The target was a helix-turn-helix transcriptional regulator from Weissella confusa.

Target sequence: MGLRELRKARRLTQRQVADRLGIPQNTLSRYESGKRNAVDFAHVYKLSKFYNVAPGEINPKYSDLEGK

Starting antibody Fv, with the heavy chain (HC) and light chain (LC) each numbered sequentially: VH: QVQLQESGPGLVKPSETLSLTCTVSGGSISSGFVIWGWIRQPPGKGLEWIGSIIGGRFTLYNPSLKSRVTISVDTSKNQFSLKMNSMTAADTAVYYCARIQILIDEPDPDHTSYSLDYWGQGTLVTVSS VL: QSALTQPPSVSGAPGQRVAISCTGSSAFIGSGFISHWYQQLPRTAPKLLIYGNENRPSGVPDRFSGSQSGTSASLVITGLQPEDEADYFCQSWNYDIVEFVFGTGTKVTVL

Backbone model:
Amino acid sequence: MGLRELRKARRLTQRQVADRLGIPQNTLSRYESGKRNAVDFAHVYKLSKFYNVAPGEINPKYSDLEGK
Amino acid sequence: QVQLQESGPGLVKPSETLSLTCTVSGGSISSGFVIWGWIRQPPGKGLEWIGSIIGGRFTLYNPSLKSRVTISVDTSKNQFSLKMNSMTAADTAVYYCARIQILIDEPDPDHTSYSLDYWGQGTLVTVSS
Amino acid sequence: QSALTQPPSVSGAPGQRVAISCTGSSAFIGSGFISHWYQQLPRTAPKLLIYGNENRPSGVPDRFSGSQSGTSASLVITGLQPEDEADYFCQSWNYDIVEFVFGTGTKVTVL
Repeated sequence: MGLRELRKARRLTQRQVADRLGIPQNTLSRYESGKRNAVDFAHVYKLSKFYNVAPGEINPKYSDLEGK
Repeated sequence: QVQLQESGPGLVKPSETLSLTCTVSGGSISSGFVIWGWIRQPPGKGLEWIGSIIGGRFTLYNPSLKSRVTISVDTSKNQFSLKMNSMTAADTAVYYCARIQILIDEPDPDHTSYSLDYWGQGTLVTVSS
Repeated sequence: QSALTQPPSVSGAPGQRVAISCTGSSAFIGSGFISHWYQQLPRTAPKLLIYGNENRPSGVPDRFSGSQSGTSASLVITGLQPEDEADYFCQSWNYDIVEFVFGTGTKVTVL
């Protein structure tokens, strides 16, 4: 499931998520469109925690991390 | 001021497991946006990142060490710990715990970086054959 | 195992300027190469000296400065003093392998 789908399932705008997580809205937009990979450890952690999904679902390079 | 202090054995036999603990004072280990890490330095050599933990449960390890390293947090004691299995002479080093500060570059909104702003004193761990 | 490469040593007389390079690869340039620098005095823990390429924490003298261009960063010490004799490490984040990486280290000798 992509980041856009996760956000839309919660009926949130990009701005609402960006403001809540302290991630720039442009950066979140690029993550969602695939124009940029979410490889920053802090951003992967924030998105994983916020959407309650494993880190590997945010970015495959983090598939070895244990999500709780 | 945040202070970090390592504790644990100074001597470990080959093939045994190293267990170190870092006690954090002057701040909460439960802060959701602070990363806690372990770094080591063989005598007379450079610094090597071992691994880190964010949010008390999201761990990231040096791939060369990942198969034998575990980092965990005990929030009730305000501590985080390092466990490293199968120690050898090559693992003799000073072991440091550190706080990793998350830095966001305001002029470039795509920019996140990580600095180690507080370090423990270090503890020498010797693996004698 | 991607490393940040530093010269093994540099030296200078008191009052002189020394510069330490830290060279990475495109793997460290995810959204711009950002480096941090640590000073390690003999038998002590490393201490954060420069963060975010150019910023000094409180208590670090302004004779220490950092800069960045392309895949390279530089730490400059002006007005070199005997107490600056130490090991200096750069550090960054490798975006390809998702690792915290230290430079190879530079010993500064004050003549």

All structures and effects on binding described here were predicted by computation, and none was measured experimentally.

The first variant, HC G55W in CDR-H2, ranked worse than the starting sequence. HC Gly55 had only grazed target Tyr45, and with tryptophan there the antibody could not be placed reliably on the target. Glycine fits tight spaces and unusual backbone angles, so a large indole ring may have crowded the site or distorted the loop.

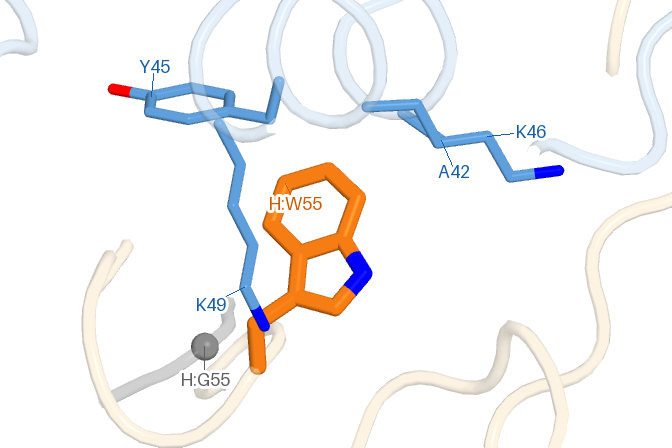
HC G55W is shown with the old side chain in gray, the new one in orange, and target Ala42, Tyr45, Lys46 and Lys49 in blue. Only one of the repeated predictions is pictured each time, with dashes for its possible hydrogen bonds; only those that persist from model to model count as bonds in the text.

Predicted affinity decreased with HC R57K + LC Y95E + LC F100R. In the parent sequence, HC Arg57 in CDR-H2 brushed target Glu66, while in CDR-L3, LC Tyr95 made a backbone hydrogen bond to target Lys61 and LC Phe100 rested against target Phe41. The variant gave no dependable binding geometry. Placing a charge beside that hydrophobic target ring was a plausible cost, although the three mutations were not separated.

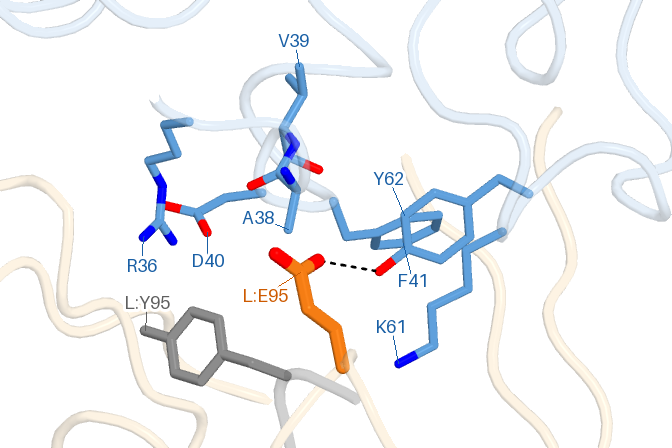
LC Y95E is shown with nearby target residues, including Ala38, Asp40, Phe41 and Lys61.

HC G55L + HC P109M + HC D110T underperformed the parent sequence in silico. Besides enlarging the glycine near target Tyr45, it replaced two CDR-H3 residues. HC Pro109 had lain against target Pro24 and hydrogen-bonded through its backbone to target Thr27, while HC Asp110 had a hydrogen bond to the same threonine and a salt bridge with target Arg30. The new complex was too uncertain to show which change mattered, and the starting sequence remained the parent.

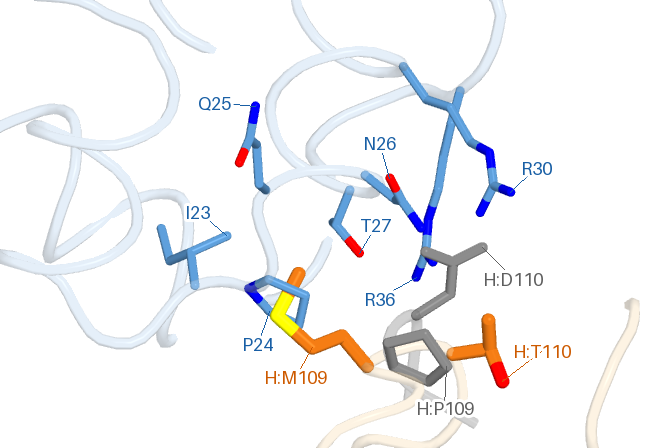
HC P109M + HC D110T are laid onto the earlier design's pose, near target Pro24, Thr27 and Arg30.

HC F33D, in CDR-H1, left predicted affinity about the same. The phenylalanine had leaned on target Tyr45 and Lys46, whereas the aspartate only just reached the lysine. Either the aromatic contact contributed little, or a negative charge near the lysine made up for its loss. The parent sequence kept phenylalanine.

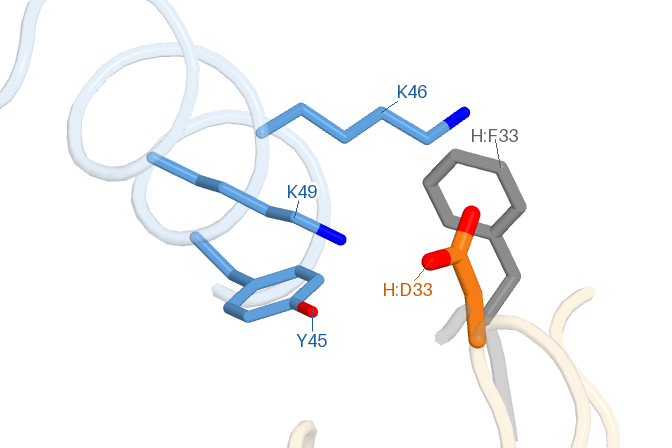
HC F33D is shown beside target Tyr45, Lys46 and Lys49.

With HC R57E + HC Y114H + LC W93Y, predicted affinity was higher. HC Glu57 exchanged the arginine's marginal contact with target Glu66 for contact with target Tyr45 and a salt bridge to target Lys49. In CDR-H3, HC Tyr114 had sat against target Ala42 and hydrogen-bonded to its backbone; the histidine bonded to target Asp40 instead. In CDR-L3, LC Trp93 had pressed against target Phe41, while the smaller tyrosine only skimmed that ring and target Asp40.

The antibody also shifted on the target, and HC Phe58 gained contact with target Phe41. The new charge pair and hydrogen bond offered a reasonable explanation, but no single mutation could be credited. All three were carried into the new parent sequence.

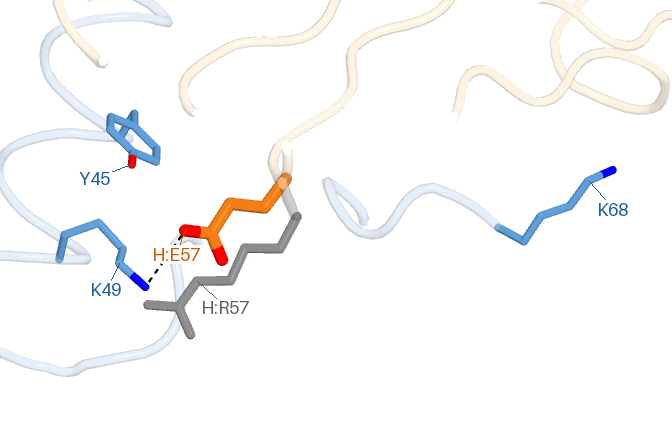
HC R57E is shown with target Tyr45, Lys49 and Lys68.

HC D108Q, in CDR-H3, ranked worse than this parent. Neither side chain held a steady contact with the target, and LC Tyr95 even gained one with target Val39, so the contacts did not explain the result. Removing a negative charge may have weakened longer-range attraction to the target's arginines.

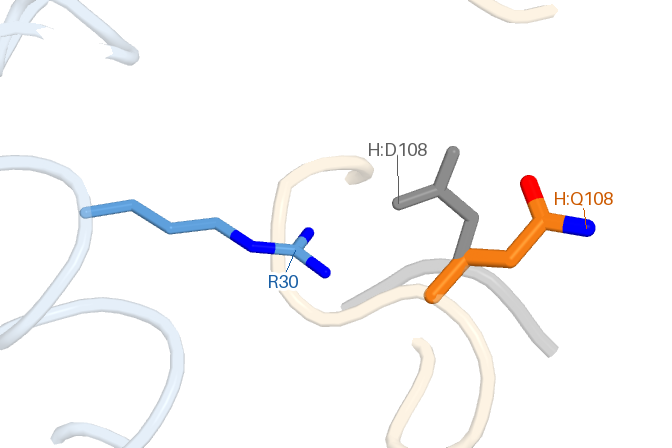
HC D108Q is shown with target Arg30.

Predicted affinity was far lower with HC I35F in CDR-H1. The isoleucine had nestled against target Phe41, and the variant had no trustworthy bound arrangement. Pairing two aromatic rings can look attractive, but this site probably lacked room for a larger, rigid side chain.

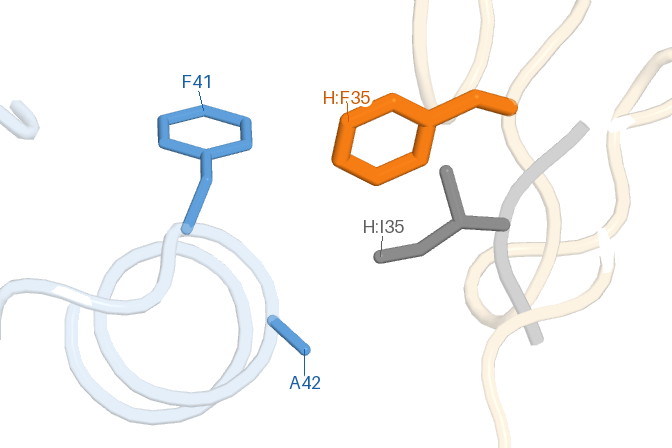
HC I35F is shown next to target Phe41 and Ala42.

HC G55Y ranked far worse than the parent sequence. The glycine had again made only glancing contact with target Tyr45, and the tyrosine variant could not be positioned with confidence. Tryptophan, tyrosine and, in combination, leucine had now all fared poorly here, suggesting that this part of CDR-H2 needed glycine's small size or backbone freedom.

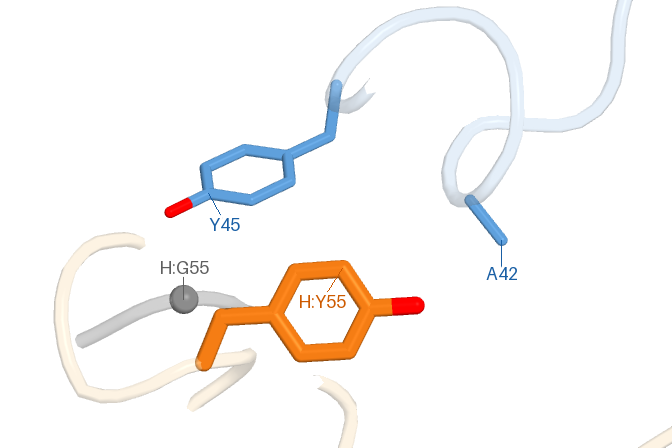
HC G55Y is shown near target Ala42 and Tyr45.

HC D110G, in CDR-H3, increased predicted affinity. In the parent sequence, the aspartate formed salt bridges with target Arg30 and Arg36, plus a backbone hydrogen bond to the latter. Glycine gave these up, retaining only faint contact with target Arg30, Tyr31 and Ala38. Elsewhere, however, HC Ile35 reached target Ala42, HC Glu57 gained a hydrogen bond to target Tyr45, and HC Ile102 traded target Ala42 for Asp40. A more flexible loop may have let the rest of the interface settle, outweighing the lost salt bridges. The mutation joined the parent sequence.

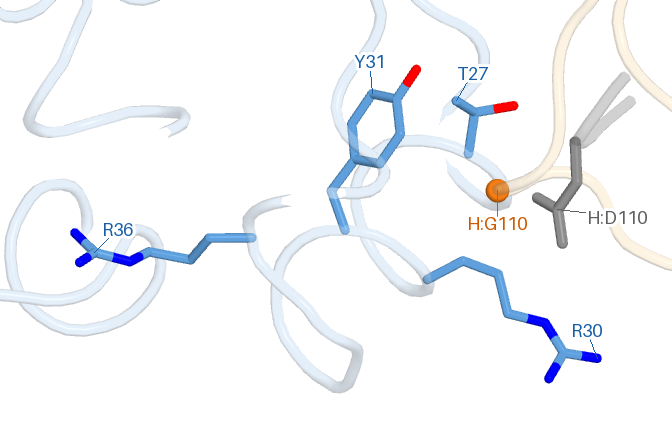
HC D110G is shown with target Thr27, Arg30, Tyr31 and Arg36.

The variant HC H114S underperformed by a wide margin in silico. The histidine had both lain against target Asp40 and hydrogen-bonded to it, and no reliable complex emerged with serine. Although serine can donate a hydrogen bond, it was probably too short to replace the ring's reach and contact surface.

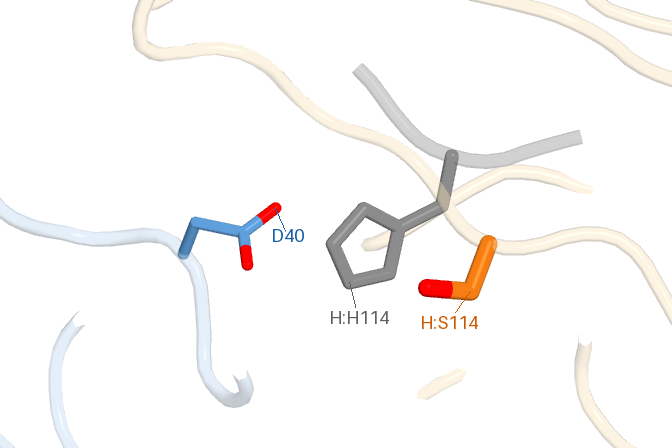
HC H114S is shown beside target Asp40.

LC D96P, in CDR-L3, sharply decreased predicted affinity. The aspartate had made a backbone hydrogen bond to target Lys61, whereas proline merely brushed that lysine and target Ala38. HC Gly110 gained a backbone hydrogen bond to target Arg36, but HC Ile35, Ile102 and Pro109 lost contact with target Ala42, His43 and Asn26, respectively. Proline restricts the backbone and lacks an amide hydrogen, so a local change in loop shape may have spread across the interface.

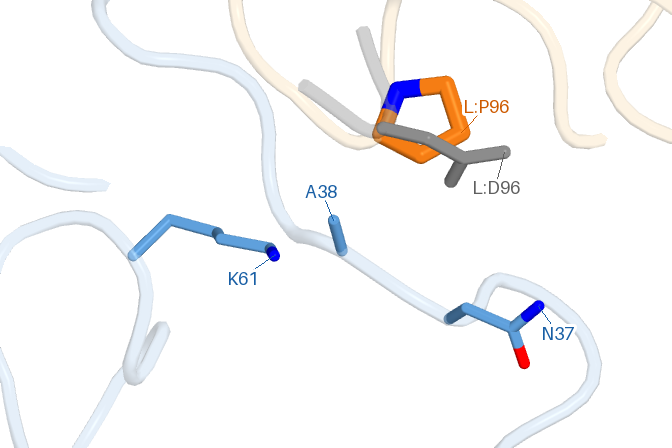
LC D96P is shown with target Asn37, Ala38 and Lys61.

HC F58Y, in CDR-H2, ranked far worse. The phenylalanine had been surrounded by target Phe41, Tyr45, Ser48 and Pro55, and adding a hydroxyl left the binding mode unresolved. This largely hydrophobic pocket may have offered neither space nor a suitable hydrogen-bond partner for the polar group, making a seemingly conservative mutation costly.

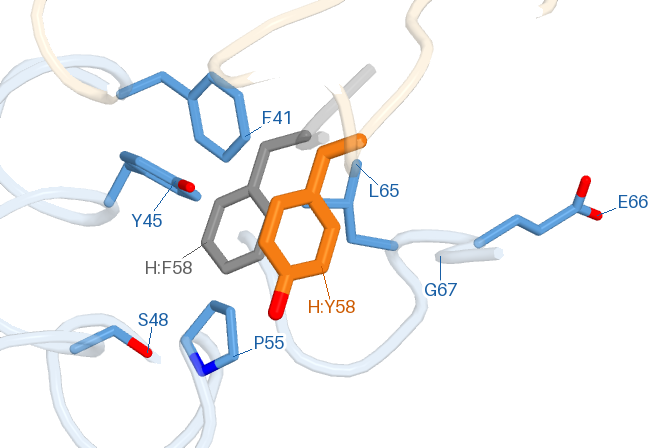
HC F58Y is shown among target residues including Phe41, Tyr45, Ser48 and Pro55.

LC Y95L, in CDR-L3, outperformed the parent sequence in silico. Leucine preserved the tyrosine's contact with target Ala38, though the backbone hydrogen bond to target Lys61 disappeared. The gains lay in the other chain: HC Ile35 met target Phe41, HC Asp108 formed a salt bridge with target Arg36, and HC His111 settled against that arginine. A smaller hydrophobic side chain may have allowed the heavy-chain loops to seat more closely. This variant became the parent sequence.

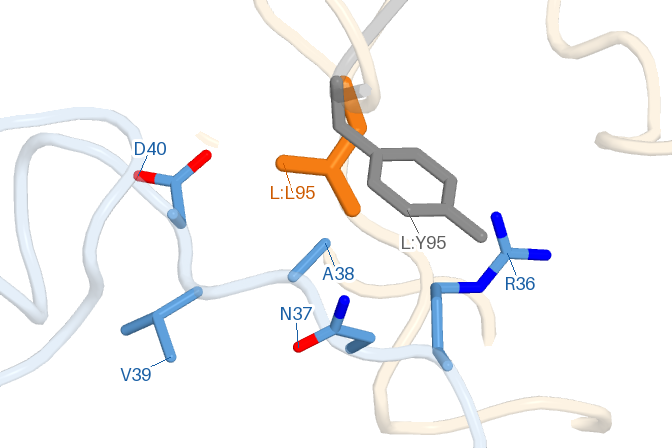
LC Y95L is shown along the target segment from Arg36 to Asp40.

Predicted affinity was lower for LC I97S in the same loop. The isoleucine had no persistent target contact, and serine only grazed target Lys61. HC Gly110 gained a backbone hydrogen bond to target Arg36 and LC Leu95 reached target Asp40, so the contacts left the decline unexplained. The isoleucine may have helped support the loop itself.

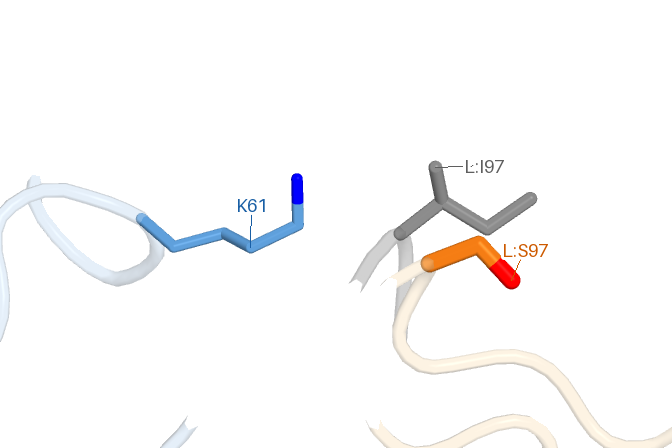
LC I97S is shown with target Lys61.

With HC T112P in CDR-H3, predicted affinity decreased greatly. Proline stayed against target Asp40 but lost the threonine's hydrogen bond to it. HC Gly110 gained a backbone hydrogen bond to target Arg36, and LC Leu95 touched target Asp40. Against that, HC Ile35 left target Ala42, HC Glu57 lost its hydrogen bond to target Tyr45, and HC Asp108 lost its salt bridge with target Arg36. Both the missing hydroxyl and a stiffer backbone could have contributed.

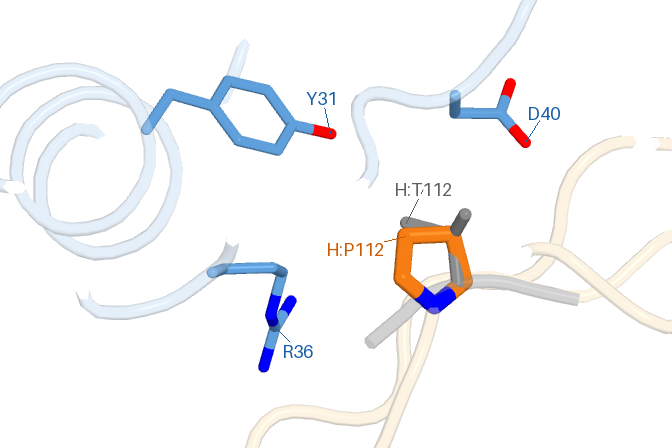
HC T112P is shown near target Tyr31, Arg36 and Asp40.

HC I35L ranked far worse than the parent sequence. Isoleucine had contacted both target Phe41 and Ala42, whereas leucine kept only the phenylalanine. HC Glu57 gained contact with target Lys49 but lost its hydrogen bond to target Tyr45, and HC Pro109 parted from target Arg30. Because leucine matches isoleucine in size, this result and the earlier phenylalanine variant together suggested that the site favored isoleucine's branching close to the backbone.

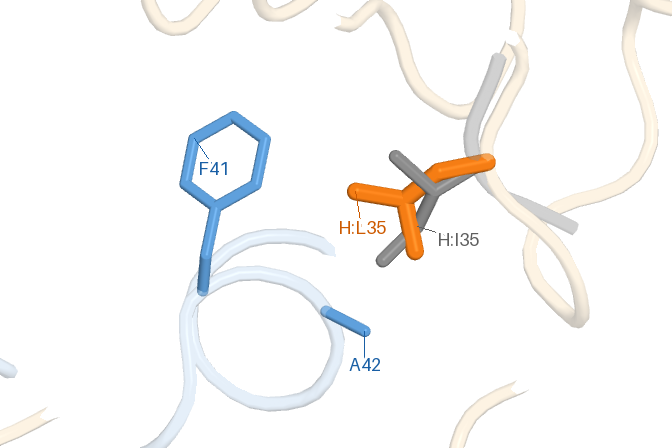
HC I35L is shown beside target Phe41 and Ala42.

The best design overall carried HC R57E + HC D110G + HC Y114H + LC W93Y + LC Y95L. It ranked far better than the starting sequence, and its interface was predicted with moderate confidence.

Final sequence: VH: QVQLQESGPGLVKPSETLSLTCTVSGGSISSGFVIWGWIRQPPGKGLEWIGSIIGGEFTLYNPSLKSRVTISVDTSKNQFSLKMNSMTAADTAVYYCARIQILIDEPDPGHTSHSLDYWGQGTLVTVSS VL: QSALTQPPSVSGAPGQRVAISCTGSSAFIGSGFISHWYQQLPRTAPKLLIYGNENRPSGVPDRFSGSQSGTSASLVITGLQPEDEADYFCQSYNLDIVEFVFGTGTKVTVL

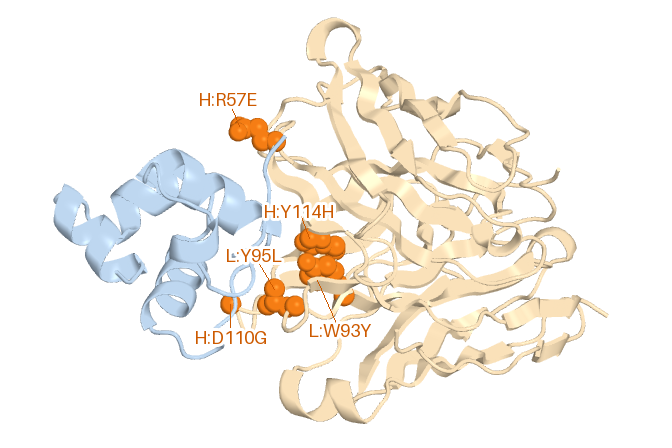
The whole final complex is shown with the target in pale blue, the antibody in pale orange, and side chains that differ from the start as orange spheres.

Against this target, the predictions favored closely fitted hydrophobic side chains over target Phe41, Ala42 and Tyr45, supplied by HC Ile35, Ile54, Phe58 and Leu60. Around that patch, they favored complementary polar groups: hydrogen-bonding HC Thr112 and His114 at target Asp40, acidic HC Asp108 at target Arg30 and Arg36, and acidic HC Glu57 at target Lys49, although the glutamate was never tested alone. Glycine was preferred to aspartate at HC 110, next to where HC Pro109 met target Asn26, Thr27 and Arg30, and leucine was preferred to tyrosine at LC 95, beside target Ala38.

The predictions disfavored bulk at HC 55, a differently shaped hydrophobic residue at HC 35, a hydroxyl on HC Phe58, a short side chain at HC 114, loss of charge at HC 108, serine at LC 97, and proline at HC 112 or LC 96. They rewarded giving up a salt bridge or hydrogen bond in cases where the antibody gained other contacts around the target helix bearing Phe41 and Tyr45.